The target is a (2Fe-2S) ferredoxin domain-containing protein from Zavarzinia, possibly a single domain of it: MAKDTGKALNTGWDDIVLVCAKCERKLKGGFGPSGKKDLSKVLARALDEQGARIGVVETLCLDVCPRGGVTALLASRPGRFSVIREGTPVEDALAALDLDEAQSG

The starting binder is a 126-residue nanobody: EVQLVESGGGLVQPGGSLRLSCAASGRTSIIKIMAWFRQAPGQEREFVAGITVKDGSTLYADSVRGRFTNSRDNSKNTLYLQMNSLRAEDTAVYYCAANYLSLRKYMESLGFWPYWGQGTLVTVSS

Modelled complex:
């Protein structure tokens, strides 16, 4: 009989923001109005509030270890890392990630 | 913080033309996408046209396609809506909207937009 490995499950997401978990652990917050939230949490909340079907997922180390910041990228553009500095407002962080579902020009 | 101010509304005869402007100020560097919506009395606000800042790609509601042209002057952070061949059903308050998310798929969604102007009234009447 065929194995269960290889079955596909659809997420319904249009893209995924990958956030370095190691960066978040080292920084221990630094985002949101209180300055106490992890980047992944503030990004997820903002995207959800606007109805965007964009996942936010923590990932293992991306081999880019900035001081005072968190490395993130879009799954749709794996060759482009963004460093989001501590204290960056969520609007600026999302703008810097440049979530674009259309083909690049 | 982003502020949007619409202008150019007025009274026009059917078949006439108007050009609306939306001036953006404040933290305009975060703006990735802009749109026009409109609201007639007793109706919900509806999408008219959207534009991405990066490449100027536009999307139009079917009801205005071919009659309205959306464009942006990046140097002035100003969005324009050229409205031609106006009809009575185009009568509405027109609102400018902006977002720091560059997600074209969501342009038509009213809940997608965090920044709105105060609106400018367009009346198309004989």
């Amino acid at each position: 009989m065929a194995k269960d490995t290889g079955k596909a499950l659809n997420t319904g997401w249009d893209d995924i923001v990958l956030v370095c978990a190691k960066c978040e652990r080292k920084l221990k917050g630094g985002f949101g109005p209180s300055g106490k939230k992890d980047l992944s949490k503030v990004l997820a909340r903002a995207l959800d509030e606007q109805g965007a079907r964009i996942g936010v997922v923590e990932t293992l180390c991306l081999d880019v270890c900035p001081r005072g910041g968190v490395t993130a990228l879009l799954a749709s553009r794996p060759g482009r890392f963004s460093v989001i500095r501590e204290g960056t407002p969520v609007e600026d962080a999302l703008a810097a990630l440049d979530l674009d579902e259309a083909q690049s020009g | 913080e982003v502020q949007l101010v619409e202008s150019g509304g007025g009274l026009v005869q059917p078949g006439g033309s108007l050009r609306l402007s939306c001036a953006a100020s404040g933290r305009t560097s975060i703006i990735k996408i802009m749109a026009w919506f409109r609201q007639a009395p007793g109706q919900e606000r509806e999408f008219v046209a959207g534009i991405t800042v990066k490449d100027g790609s536009t999307l139009y509601a079917d009801s205005v396609r071919g009659r309205f042209t959306n464009s942006r002057d990046n140097s002035k952070n100003t969005l324009y809506l050229q409205m031609n061949s106006l009809r009575a059903e185009d009568t509405a308050v027109y609102y400018c909207a902006a977002n720091y998310l560059s997600l074209r798929k969501y342009m038509e969604s009213l809940g997608f937009w965090p920044y709105w102007g105060q609106g400018t009234l367009v009346t198309v009447s004989s």

Numbering is sequential along each chain, not by an antibody scheme. The site is largely acidic, spanning the target's Asp14, Ala46–Ile54 and Pro89–Gln103, with leucines among the charges. The binder meets it mainly through CDR3, helped by CDR1 and CDR2. All structures and binding effects here are model predictions, and experiments might show otherwise.

## Candidate 1: Gly111→Arg

The binder's Gly111, in CDR3, only grazes target Glu49 and Gln50. Predicted binding under Gly111→Arg is improved, and this becomes the running best. Arginine hydrogen-bonds to the backbone of target Asp48 and Glu49 and rests against Gln50 and Gly51. Its long, positive side chain probably suits this acidic helix end.

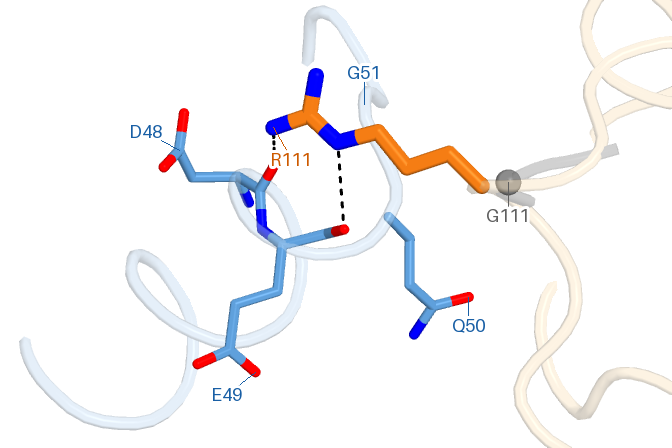
Gly111→Arg beside target Asp48–Gly51, with the old side chain gray, the new one orange and target residues blue. Each close-up shows one of several predicted models, with close polar atoms joined by dashes; only those that persist from model to model count as bonds in the text.

## Candidate 2: Phe112→Leu

Neighbouring Phe112 scarcely reaches target Gln50. With Phe112→Leu, modelled binding worsens, so phenylalanine stays. Leucine is equally peripheral, but binder Arg111 loses contact with target Gly51. The ring may help shape CDR3.

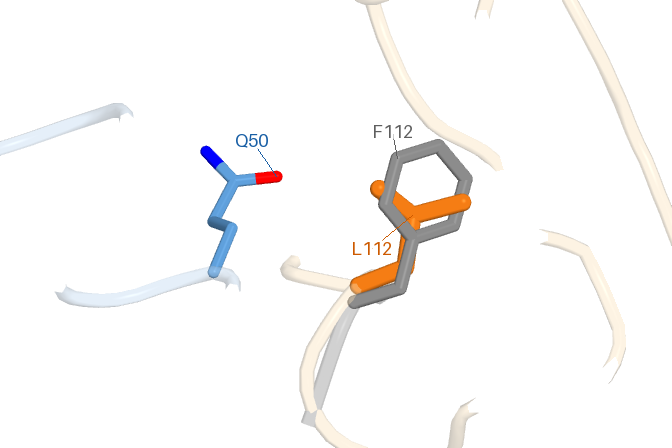
Phe112→Leu near target Gln50.

## Candidate 3: Ile30→Thr and Leu103→Phe

Ile30, in CDR1, lies against target Ala95, and Leu103, in CDR3, against Ile54 and Leu99. Adding both substitutions should make binding weaker, and neither is kept. Threonine adds contact with target Asp92 and phenylalanine with Asp100 and Glu101, while binder Tyr106 leaves target Gly51. The contacts do not clearly explain the loss.

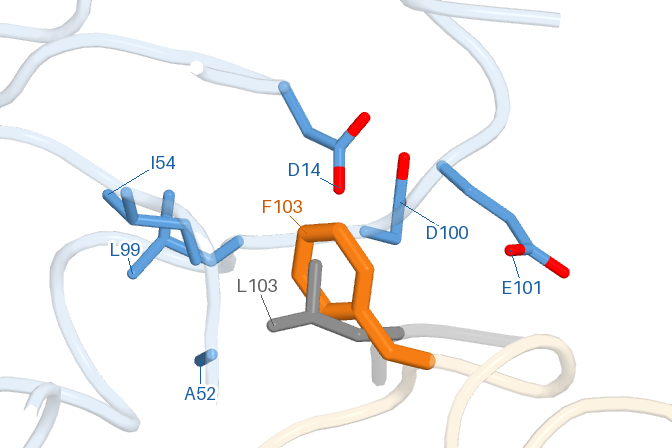
Leu103→Phe among target Ile54, Leu99, Asp100 and Glu101.

## Candidate 4: Pro114→Lys

Pro114, late in CDR3, brushes target Gln50. After Pro114→Lys, the binder is expected to lose affinity relative to the running best, which stands. Lysine gains no partner, and binder Lys32 slips off target Ala95. Proline's rigidity may matter more here than charge.

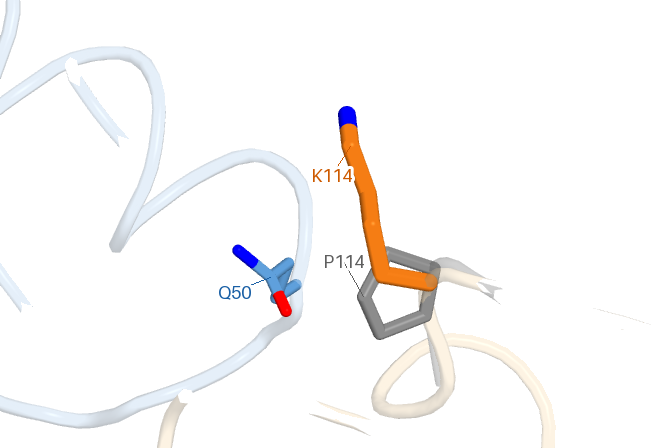
Pro114→Lys near target Gln50.

## Candidate 5: Arg27→Lys and Lys105→Asn

Arg27, in CDR1, forms a salt bridge with target Asp92, as does CDR3's Lys105 with Asp14. Modelled with the target, the double variant appears to bind more strongly and becomes the running best. Lys27 pairs with target Glu91 as well as Asp92, and sits against the latter. Asn105 gives up Asp14 and lies along Glu101, hydrogen-bonding through its backbone. This comparison alone cannot divide the credit.

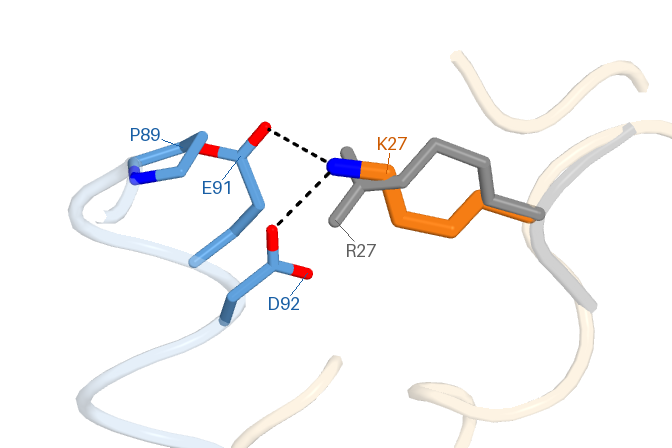
Arg27→Lys beside target Pro89, Glu91 and Asp92.

## Candidate 6: Ser102→Gln and Tyr115→Val

In CDR3, Ser102 makes a backbone-to-backbone hydrogen bond with target Leu99, and Tyr115 skims Glu91. With glutamine and valine in their places, the computed verdict is much worse binding, and both are dropped. Gln102 loses the backbone bond, Val115 has no lasting contact, and binder Arg111 releases target Glu49. Glutamine may be too long for close backbone pairing, though valine could also be responsible.

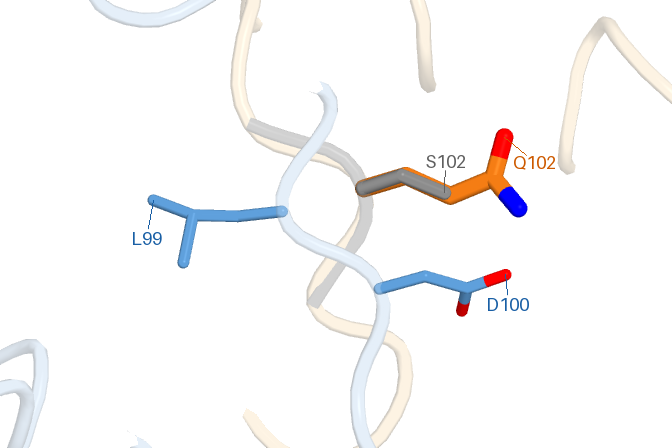
Ser102→Gln beside target Leu99 and Asp100.

## Candidate 7: Tyr106→Asp

Tyr106, in CDR3, covers target Gly51 and Ala52 and hydrogen-bonds to Asp14 and the Arg53 backbone. Predicted binding under Tyr106→Asp is impaired, so tyrosine remains. Aspartate loses these contacts and sits near target Glu101, probably adding charge repulsion to the cost of removing the ring.

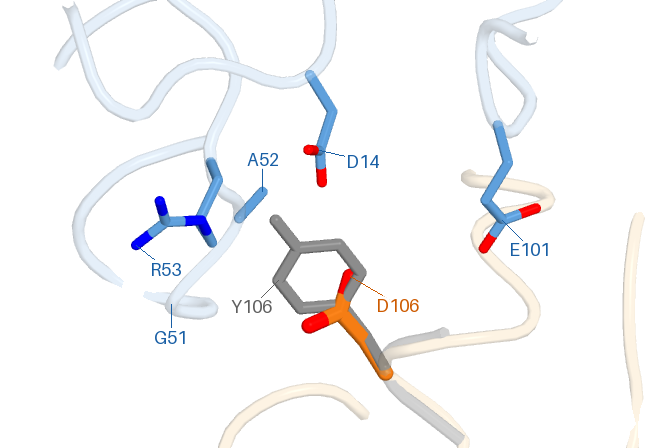
Tyr106→Asp with target Asp14, Gly51–Arg53 and Glu101.

## Candidate 8: Tyr100→Arg and Pro114→His

CDR3's Tyr100 hydrogen-bonds to target Gln50 and leans on Glu91 and Leu94, while Pro114 is marginal to the interface. With arginine and histidine there, modelled binding worsens sharply, and the running best stands. The variant cannot be placed reliably on the target. Losing the ring against Leu94 is a plausible cause, but replacing the proline was already unfavorable in candidate 4.

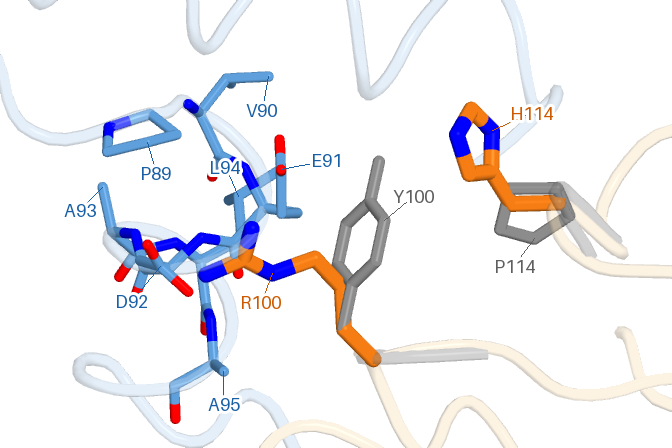
Tyr100→Arg and Pro114→His, overlaid on the earlier design's pose beside target Pro89–Ala95.

## Candidate 9: Arg111→Tyr and Phe112→Tyr

Arg111 holds the backbone of target Asp48 and Glu49, while Phe112 hardly meets Gln50. Putting tyrosine at both positions should make binding far weaker, so neither is kept. Tyr111 only skirts target Glu49 and Gln50, and Tyr112 stays peripheral. The lost arginine hydrogen bonds probably contribute, although the added hydroxyl at 112 may too.

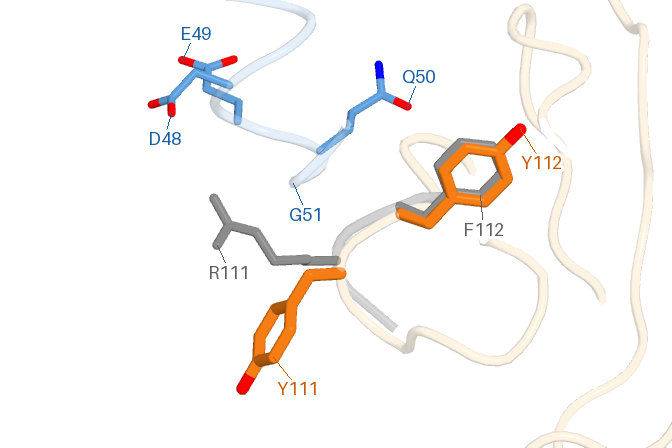
Arg111→Tyr and Phe112→Tyr beside target Asp48–Gly51.

## Candidate 10: Leu101→Lys and Tyr106→Gly

Leu101, in CDR3, nestles against target Leu47 and Leu94, and Tyr106 spans Asp14 and Gly51–Arg53. After these substitutions, the binder is predicted to lose much affinity, and the running best is unchanged. No dependable binding arrangement emerges. Placing a charge among leucines and removing the tyrosine ring could each be damaging.

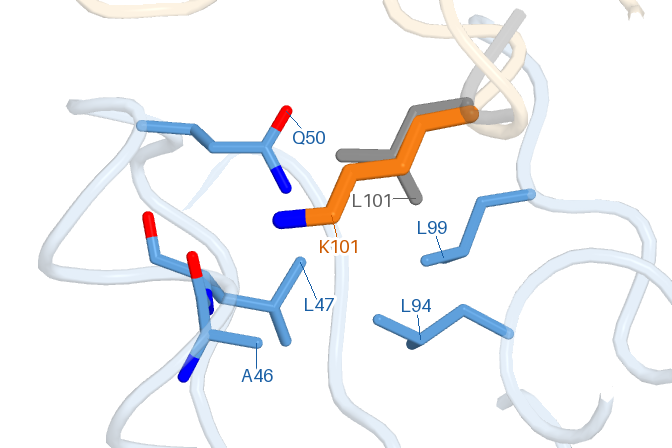
Leu101→Lys, overlaid on the earlier design's pose near target Leu47, Gln50, Leu94 and Leu99.

## Candidate 11: Phe112→Gly and Tyr115→Phe

Phe112 and Tyr115 lie at the fringe, near target Gln50 and Glu91 respectively. Modelled in the complex, the variant with glycine and phenylalanine looks a much weaker binder and is set aside. Neither new residue engages firmly. Other CDR3 contacts form around target Gln50 and Ala52, but binder Tyr100 loses its hydrogen bond to Gln50, and Lys27 its salt bridge to Glu91. The shifts suggest that one or both original residues help position the loop.

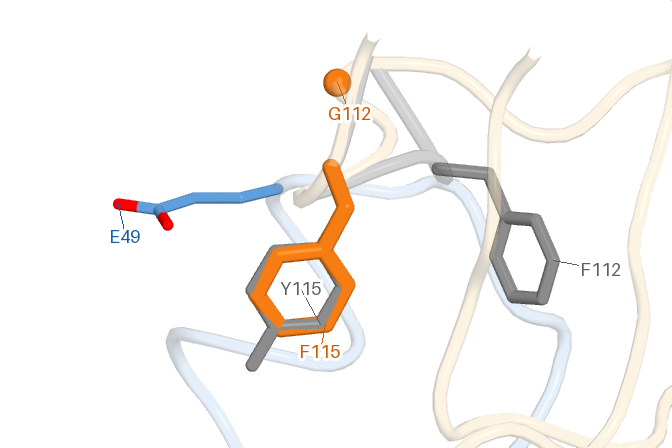
Phe112→Gly and Tyr115→Phe near target Glu49, with the old binder overlaid on the new pose.

## Candidate 12: Leu101→Gln

Leu101, which contacts target Leu47 and Leu94, now changes alone. The computed verdict for Leu101→Gln is worsened binding, so leucine stays. Glutamine keeps target Leu94 and hydrogen-bonds to Gln50 but loses Leu47. The polar bond apparently cannot replace hydrophobic packing.

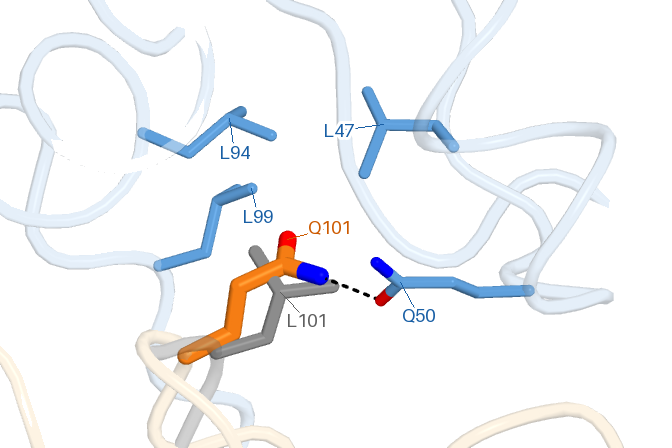
Leu101→Gln among target Leu47, Gln50, Leu94 and Leu99.

## Candidate 13: Asn99→Gly and Leu101→Ile

CDR3's Asn99 hydrogen-bonds to target Gln50, close to Leu101's hydrophobic patch. Under these substitutions, predicted binding is roughly preserved, and the running best stays. Gly99 makes no lasting contact, but binder Tyr100 and the Phe112 backbone pick up new contacts with target Gln50. Ile101 trades target Leu47 for Leu99 while keeping Leu94, suggesting that hydrophobic character matters more than exact shape.

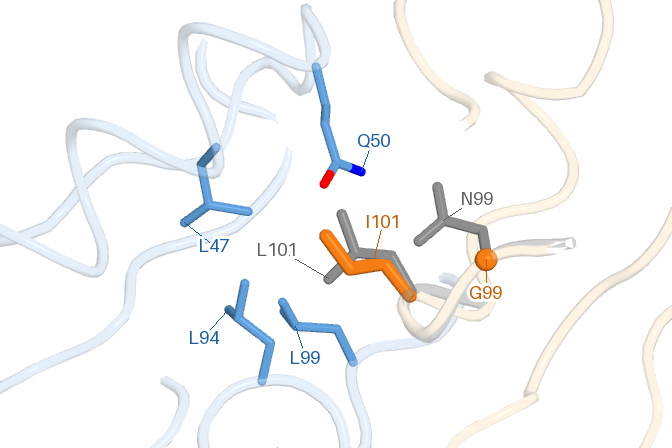
Asn99→Gly and Leu101→Ile near target Leu47, Gln50, Leu94 and Leu99.

## Candidate 14: Lys27→Arg

Lys27 pairs with target Glu91 and Asp92. With Lys27→Arg, modelled binding worsens, so lysine is retained. Arginine bridges only to Asp92, and binder Ile30 loses contact with target Glu91. This isolated reversal supports a contribution from Lys27 in candidate 5.

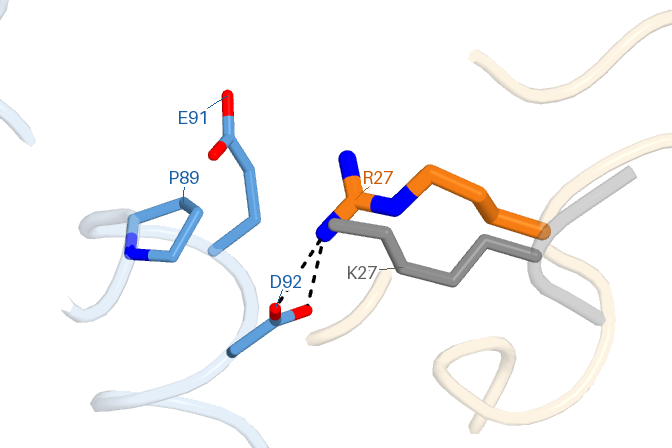
Lys27→Arg beside target Pro89, Glu91 and Asp92.

## Candidate 15: Lys27→Arg and Arg111→Lys

Lys27 engages target Glu91 and Asp92, and Arg111 the backbone of Asp48 and Glu49. Exchanging these basic residues should make binding weaker, and the exchange is not kept. Arg27 reaches Glu91 this time but again lacks lysine's packing against Asp92. Lys111 lies along target Glu49–Gly51 without the backbone hydrogen bonds. Since Arg27 alone is unfavorable, the cost of Lys111 is uncertain.

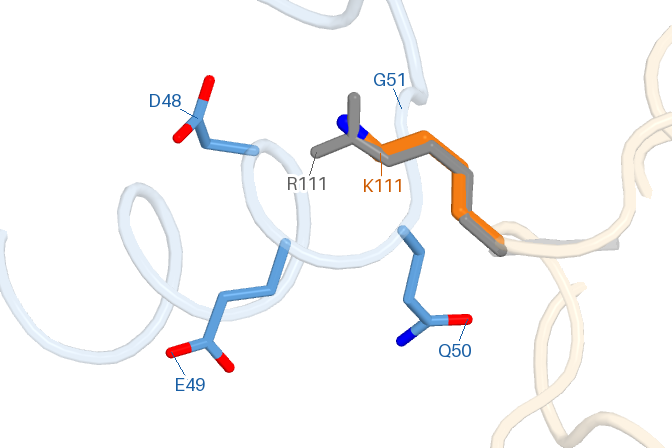
Arg111→Lys beside target Asp48–Gly51.

## Candidate 16: Ser102→Thr and Asn105→Lys

Ser102 pairs with the backbone of target Leu99, and Asn105 lies along Glu101. After these substitutions, the binder is expected to gain affinity over the running best, and both are kept. Thr102 extends the backbone pairing to target Glu101 and touches Asp100, with which binder Arg104 now forms a salt bridge. Lys105 regains its salt bridge to target Asp14, despite the like charge of Arg53 nearby. Binder Leu103 loses target Leu99. Either substitution, or both, could supply the gain.

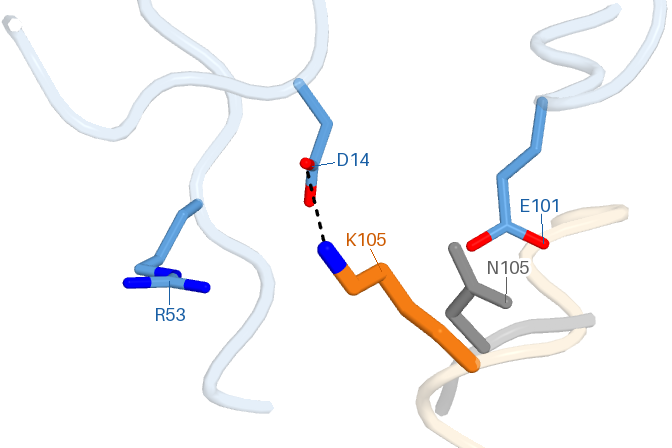
Asn105→Lys among target Asp14, Arg53 and Glu101.

## The final design

Candidate 16 is the overall best. It carries Arg27→Lys, Ser102→Thr and Gly111→Arg, and is predicted to bind far better than the start, with a confidently modelled interface.

Final sequence: EVQLVESGGGLVQPGGSLRLSCAASGKTSIIKIMAWFRQAPGQEREFVAGITVKDGSTLYADSVRGRFTNSRDNSKNTLYLQMNSLRAEDTAVYYCAANYLTLRKYMESLRFWPYWGQGTLVTVSS

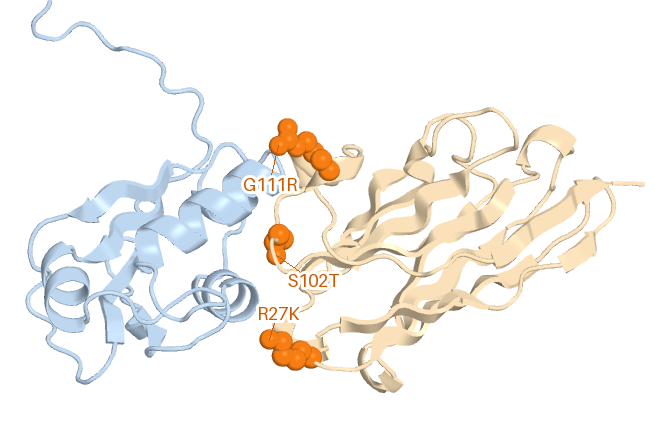
The final complex, with the target pale blue, the binder pale orange and side chains differing from the start as orange spheres.

## What this target wants

The predictions favor well-placed positive charges around a hydrophobic centre. Lysine suits binder position 27, facing target Glu91 and Asp92, and arginine suits 111, at the Asp48–Glu49 backbone. Binder Lys32, Lys54, Arg104 and Lys105 also form salt bridges, though none is tested alone.

At the centre, the models favor a hydrophobic residue at binder position 101 against target Leu94, and tyrosine at 106 over Gly51–Arg53. The best design also keeps Tyr100 by target Gln50 and Leu94, Leu103 against Ile54, and a small hydroxyl-bearing residue at 102, whose backbone pairs with the target's.

The predictions argue against polar or charged residues at 101, an acid at 106 and, less certainly, a long side chain at 102. They also favor leaving binder Phe112, Pro114 and probably Tyr115 alone: these hardly contact the target, yet every candidate that changes them is predicted to bind worse.